Biochemist: The target is NAD(P)H-dependent oxidoreductase subunit E from Eubacteriales, possibly just one domain of it.

Target sequence: MDQNTLHERFAEAAEYYAGRKGSRPTLEQEDTVALLRETQEIYGHIPPQALETISVCTGYKVPLLEKLIRLYPSLKLGAAAHEIVVCSGGRCGAKNAALMDRLKKGLAQLPEGTAVLRTQNCFKQCGKGPNIQVDGTLWNGCDAAAVDRILEMLRPKKG

Starting minibinder: MSIEEEFEEAEDFEDAIIFLKWALDRYEKLVKSGESEEEIEEFRKELIEMIKEFKEKAKELLN

Modelled complex:
């Protein structure tokens, strides 16, 4: 089964559970665990980059989801080589939504475990936004081209 | 301590409460479902560690 088929299965599962959450702030525990288990069945483990989508679908923050996975010894969170953090504060949020989407799409085309994508409120530099942090290094004034450069920088080298 | 830092700590505490609620619910389900004694004992050990983590977080907030 190729990567696109796996991603389609994951997107279908995520959409299903987002529907079960409805207008509530968070998805029920049993359904959240079911989504996590299905994600692992699709990929062989839970990819760190899947956690952002699961967070949106379930209403739980990514750090909390990581802790919840530890409650279940049968669930295995994959390791990520890099960390990308996008500012989600009010002044930056609307501009960052498109960049977040571009990051998610680009990371889906890279090897599993390349990077974890997270959000954080204020980076204390919202006036210089959109702000993206890569492995602790802050990028100000990001646009689509900046996202593409970040993704290219993260590509694994192959000889 | 800035107002932003206070909000972040409060959100962390609410997340810790959610986490503890989940852990307790899972333990209750493991006992009710008749899971093996080994699985229940392993989860009890994990639950004890979670309570220790929660205690440390609460101490930080009470300062």
């Amino acid at each position: 089964m190729d990567q696109n088929t796996l991603h389609e299965r994951f997107a279908e599962a995520a959409e299903y559970y987002a529907g079960r959450k409805g207008s509530r702030p968070t998805l029920e525990q049993e359904d959240t665990v079911a989504l996590l288990r299905e994600t692992q069945e699709i990929y062989g483990h839970i990819p760190p980059q899947a956690l952002e989508t699961i967070s949106v679908c379930t209403g739980y923050k990514v750090p909390l989801l990581e802790k919840l996975i530890r409650l279940y010894p049968s669930l295995k969170l994959g390791a990520a080589a890099h960390e990308i953090v996008v500012c989600s504060g009010g002044r930056c949020g609307a501009k960052n939504a498109a960049l977040m989407d571009r990051l998610k799409k680009g990371l889906a085309q890279l090897p599993e475990g390349t990077a974890v994508l997270r959000t954080q409120n204020c980076f204390k530099q919202c006036g210089k936004g959109p702000n993206i942090q890569v492995d602790g290094t802050l990028w100000n004034g990001c646009d689509a081209a900046a996202v593409d450069r970040i993704l290219e920088m993260l590509r694994p080298k192959k000889g | 301590m800035s107002i932003e830092e206070e909000f972040e700590e409060a959100e962390d505490f609410e997340d810790a409460i959610i986490f503890l609620k989940w852990a307790l619910d899972r333990y209750e389900k493991l006992v009710k479902s008749g899971e093996s004694e080994e699985e229940i004992e392993e989860f009890r050990k994990e639950l004890i560690e979670m309570i220790k983590e929660f205690k440390e977080k609460a101490k930080e907030l009470l300062n």

Where is the site?

Structural biologist: It is a mostly helical patch, where the target's hydrophobic V33, Y60, L64, L68, L71 and Y72 lie alongside polar Q29 and T32 and charged E30, K61, K67 and R70. Every structure and binding outcome here is a computational prediction, not a measurement.

Biochemist: In the binder's helix 2, I18 touches target Y60 and L64, R26 meets Y72 and the L71 backbone, and K29 pairs with E30. Can I order I18E+R26K+K29N without losing binding?

Structural biologist: No, predicted binding drops, and the complex cannot be modelled reliably. A charge at 18, facing hydrophobic side chains, is a plausible cause, but the three changes are inseparable.

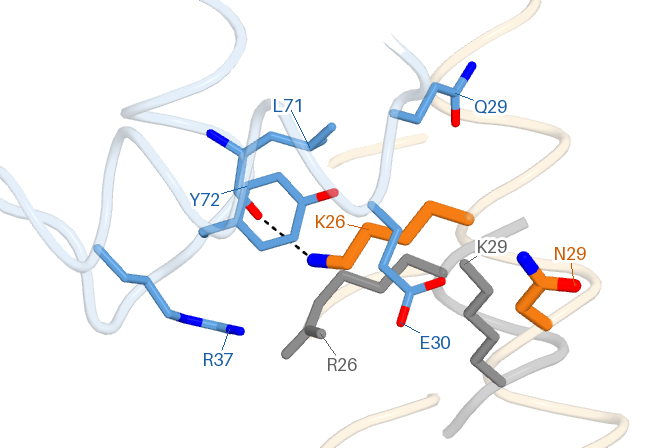
R26K and K29N near target Q29, E30, L71 and Y72, with old side chains gray, new ones orange and target residues blue. These views use one predicted model apiece and draw its polar contacts as dashes; only those that persist from model to model count as bonds in the text.

Biochemist: Also in helix 2, W22 contacts target Q29, T32, V33, Y60 and L68, and D25 touches Q29. Does W22F+D25R hurt binding?

Structural biologist: No, it is predicted to help, and this mutant becomes the parent. F22 keeps target Q29, Y60 and L68, while R25 adds a salt bridge to E30. Replacing an acid with a base near that glutamate makes sense, though either change could be responsible.

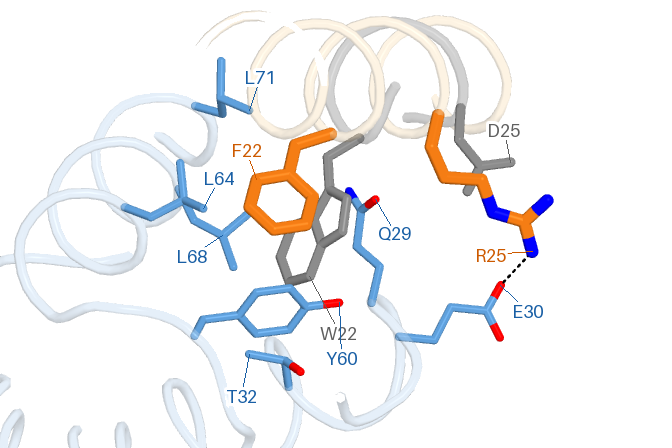
W22F and D25R beside target Q29, E30, Y60 and L68.

Biochemist: F22 now holds those contacts, and helix 3's F43 rests on target L71. Does F22D+F43P make the association less stable?

Structural biologist: Yes, it is predicted to be far less stable, with no dependable binding mode. Aspartate puts charge against a hydrophobic surface, and proline may disrupt helix 3.

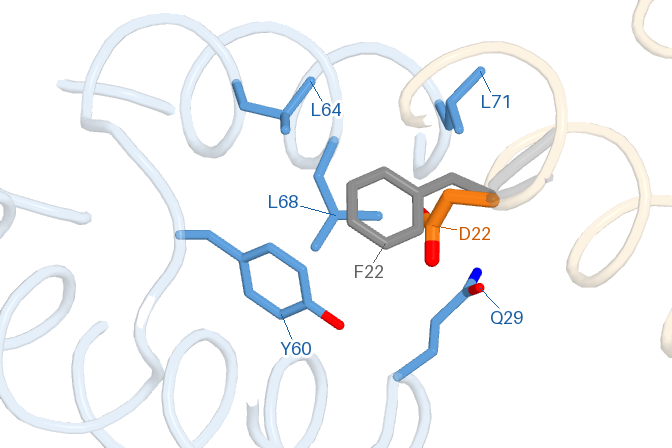
F22D, laid onto the parent's pose, near target Q29, Y60 and L68.

Biochemist: Would you expect F22L, at that same position against target Y60 and L68, to help engagement?

Structural biologist: No, it should hinder it, and the pose is again uncertain. Hydrophobicity alone seems insufficient here; leucine probably cannot cover the surface an aromatic ring does.

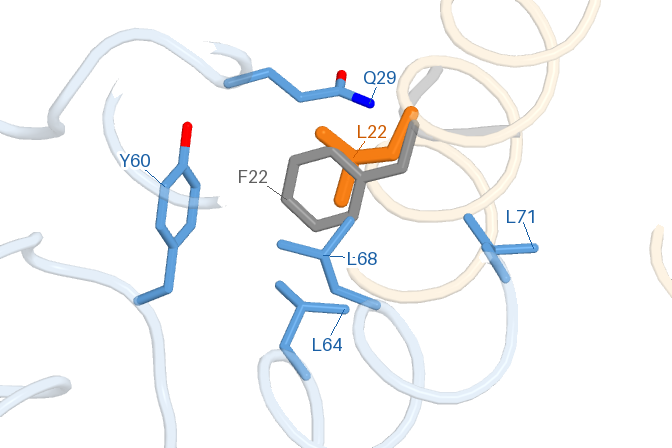
F22L, laid onto the parent's pose, near target Y60, L64 and L68.

Biochemist: The binder's K29 makes a salt bridge with target E30. Is K29Q better, worse or the same as the parent?

Structural biologist: Better, by prediction, so it is carried forward. The glutamine lies against target Y72 and hydrogen-bonds to it. With R25 already pairing with E30, the lysine may have been redundant.

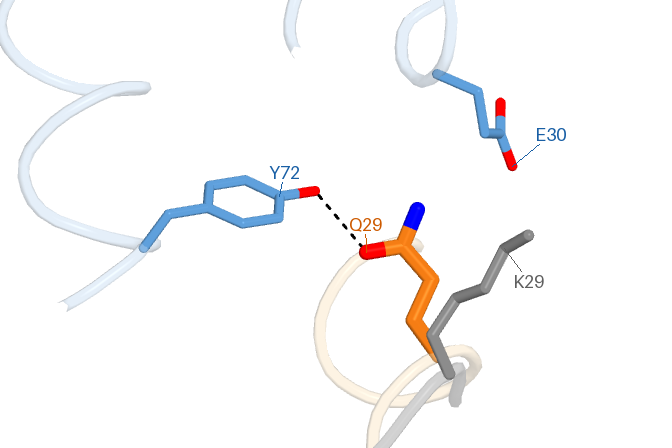
K29Q with target E30 and Y72.

Biochemist: The binder's M1 and A10, in loops, and I17, in helix 2, make no lasting target contact. Can I order M1Q+A10L+I17G without losing binding?

Structural biologist: Yes, binding should improve, and this is the new parent. Q1 makes a backbone hydrogen bond with target R70, L10 reaches L64 and K67, and G17 stays out of contact. Leucine plausibly extends the hydrophobic interface, but its share isn't isolated.

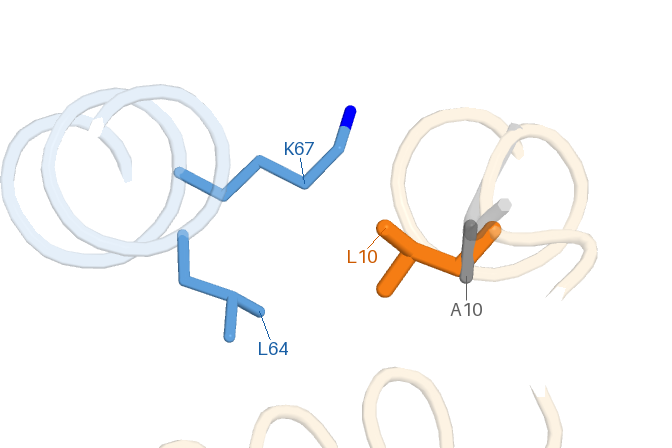
A10L beside target L64 and K67.

Biochemist: Helix 1's E6 pairs with target K67 and R70, the binder's Q29 bonds to Y72, and helix 3's E53 is off the interface. Does E6D+Q29E+E53R hurt binding?

Structural biologist: No, it is predicted to help, so all three stay. D6 keeps both salt bridges but loses a backbone hydrogen bond to target K67. E29 only grazes Y72, R53 makes no contact, and F22 gains T32. These contacts don't clearly explain the gain, and the bond from position 29 to Y72 appears dispensable.

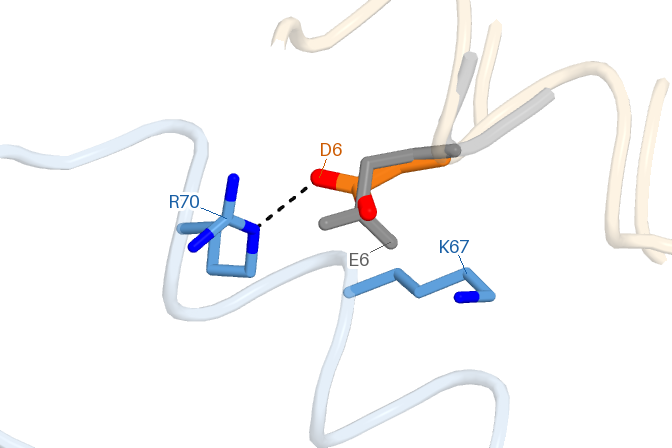
E6D with target K67 and R70.

Biochemist: K45, in helix 3, has no steady contact with the target. Does K45R make the association less stable?

Structural biologist: No, predicted stability is about the same, and the parent stays. Arginine keeps the charge and doesn't engage the target either.

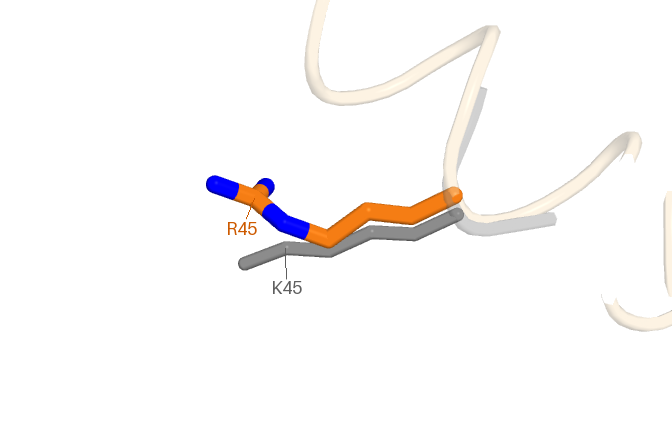
K45R, with no target residue close enough to draw.

Biochemist: The binder's loop residue D12 pairs with target K61, I18 touches Y60 and L64, and K45 is uninvolved. Would you expect D12T+I18L+K45R to help?

Structural biologist: No, it should hinder engagement. T12 loses the salt bridge, L18 keeps target L64 but not Y60, and binder A23 comes off L71. K45R looked neutral alone, so suspicion falls on the other two.

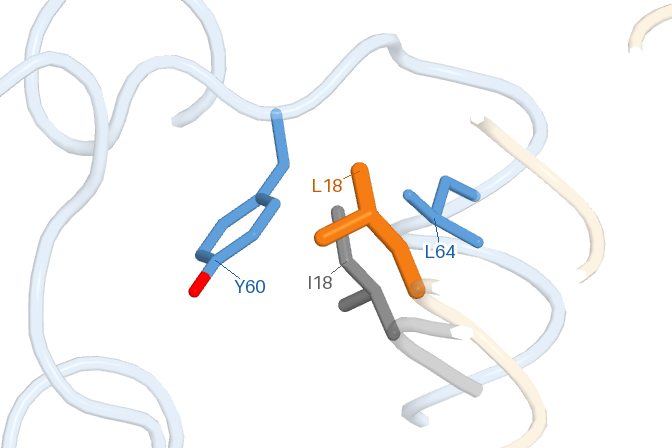
I18L beside target Y60 and L64.

Biochemist: Take D12T alone, replacing that partner of target K61. Better, worse or the same?

Structural biologist: About the same in the prediction, so the parent keeps D12. Threonine hardly reaches target K61, which suggests this salt bridge is expendable, perhaps because binder D15 also pairs with that lysine. That makes I18L the likely cost in the previous mutant: isoleucine's branching may fit better.

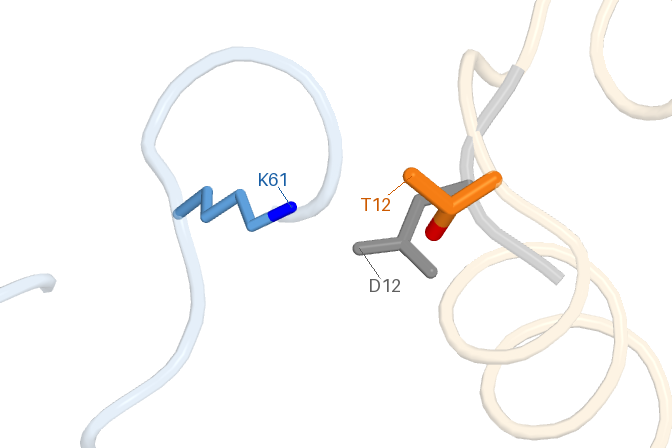
D12T near target K61.

Biochemist: Helix 2's F19 lies against target K67, L68 and L71. Can I order F19V without losing binding?

Structural biologist: No, predicted binding falls sharply. Valine reaches only target L71, and binder L10 loses L64. The large ring apparently fills space that valine leaves empty.

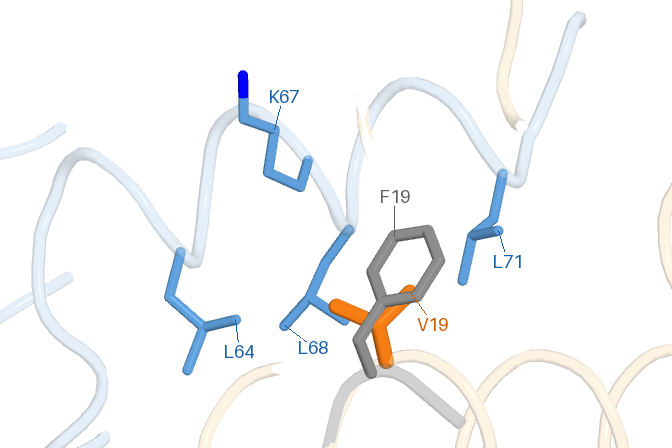
F19V among target L64, K67, L68 and L71.

Biochemist: The binder's Q1 bonds to target R70, L10 touches L64 and K67, and I18 touches Y60 and L64. Does Q1W+L10E+I18L hurt binding?

Structural biologist: Yes, predicted binding suffers badly. W1 rests on target R70 without the hydrogen bond. E10 gives up L64 and forms a salt bridge with K67, while binder D6 loses its own bridge to that lysine. L18 keeps both neighbours this time. Trading hydrophobic contact for a competing acid may be costly, but the blame can't be divided.

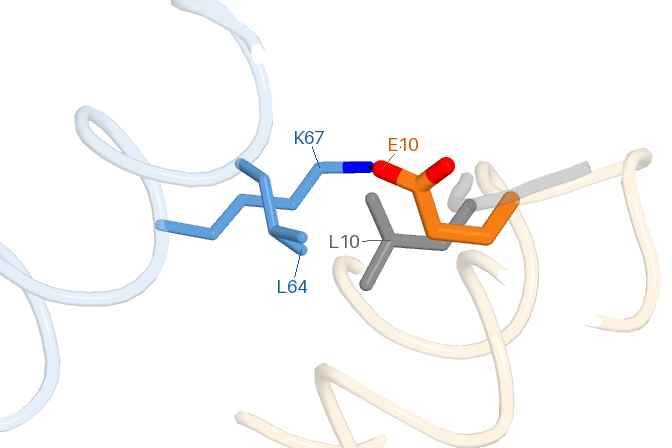
L10E with target L64 and K67.

Biochemist: In the parent, D12 pairs with target K61, I18 covers Y60 and L64, and F22 contacts Q29, T32, Y60 and L68. Does D12A+I18A+F22Y make the association less stable?

Structural biologist: Yes, far less stable by prediction, and no trustworthy pose emerges. Alanine at 18 probably leaves a gap, and tyrosine's hydroxyl may be hard to accommodate, though neither is tested alone.

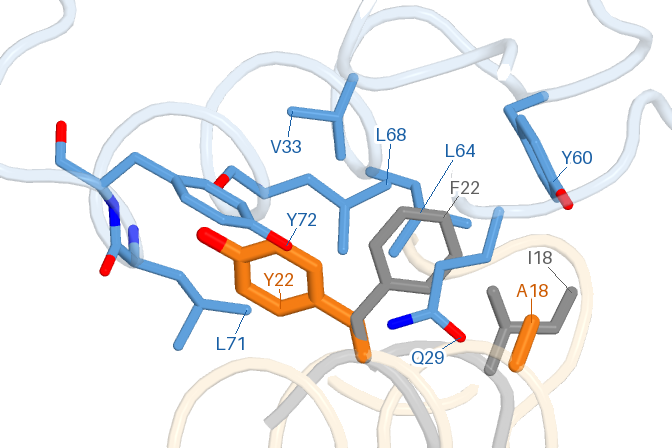
F22Y and I18A, laid onto the parent's pose, near target Q29, Y60, L64 and L68.

Biochemist: E38, in helix 3, doesn't steadily touch the target. Would you expect E38K to help?

Structural biologist: No, predicted engagement seems unaffected, and the parent stands. Lysine makes no contact either, so the charge reversal is probably too remote to matter.

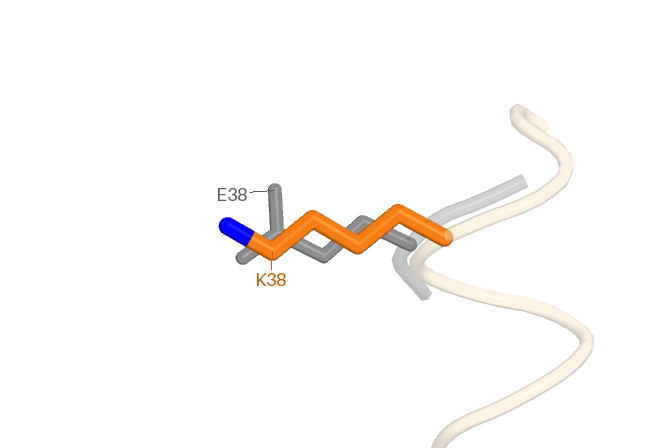
E38K, with no target residue close enough to draw.

Biochemist: Helix 3's E39 and the binder's terminal N63 also lie outside the interface. Is E39D+N63Q better, worse or the same?

Structural biologist: Essentially the same in the models, so it isn't kept. Both changes are conservative, and neither new residue engages the target.

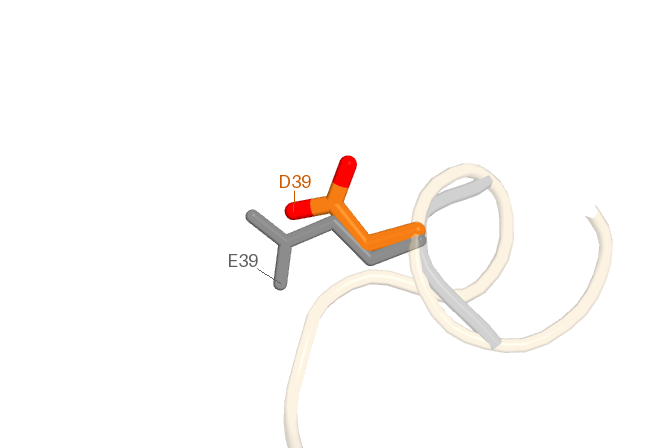
E39D, with no target residue close enough to draw.

Biochemist: Helix 1's I3 and helix 3's F43 both touch target L71, and F22 contacts Q29, T32, Y60 and L68. Can I order I3Y+F22T+F43E without losing binding?

Structural biologist: No, binding is predicted to drop. Y3 keeps target L71, but E43 loses it. T22 gains L71 and Y72 while giving up T32, Y60 and the backbone bond with Q29. Removing two aromatic rings probably weakens the packing, though the changes aren't separated.

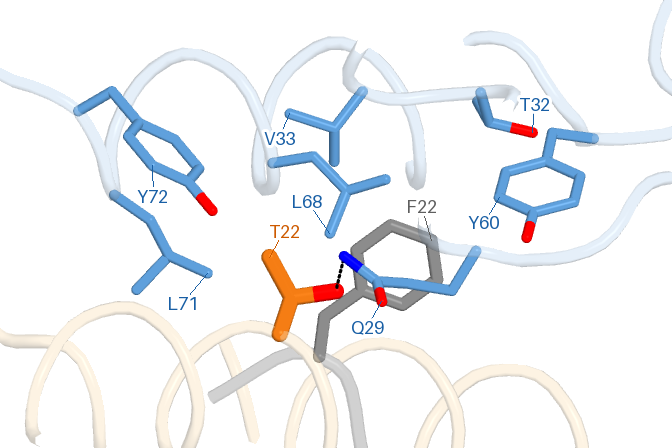
F22T among target Q29, Y60, L68, L71 and Y72.

Biochemist: Which design is best overall?

Structural biologist: The parent carrying M1Q+E6D+A10L+I17G+W22F+D25R+K29E+E53R. It is predicted to bind far better than the start, with a confidently modelled interface.

Final sequence: QSIEEDFEELEDFEDAGIFLKFALRRYEELVKSGESEEEIEEFRKELIEMIKRFKEKAKELLN

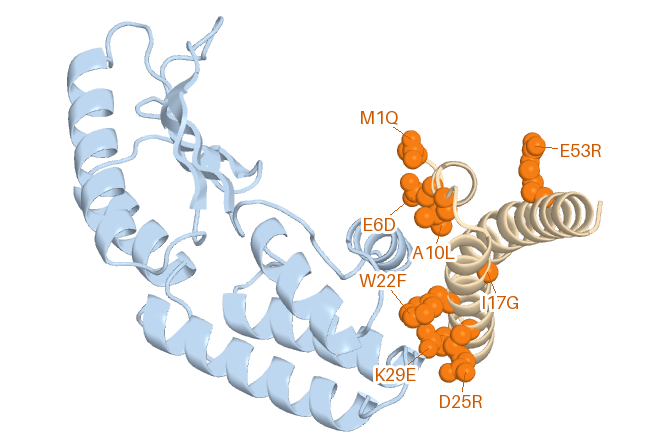
The final complex, target pale blue and binder pale orange, with side chains that differ from the start as orange spheres.

Biochemist: So what does this target want from a binder?

Structural biologist: The predictions favor a closely fitted hydrophobic centre on helix 2: phenylalanine at 19 against target K67, L68 and L71, phenylalanine at 22 against Y60 and L68, and probably isoleucine at 18 against Y60 and L64. Binder L10 extends this to target L64, while I3, A23 and F43 surround L71.

Around the edge, the favored design has acids at 6 and 9 for target K67, with D6 also reaching R70, an acid at 15 for K61, and arginine at 25 for E30, though none is tested alone. Position 29 does better with glutamine than lysine once R25 is present, and glutamate also fits. The salt bridge from 12 looks optional, and the changes tried at 38, 39, 45 and 63 matter little.

The predictions argue most clearly against shrinking the rings at 19 and 22. With less certainty, they also disfavor reshaping I18, putting acids at 10, 18, 22 or 43, and placing proline in helix 3.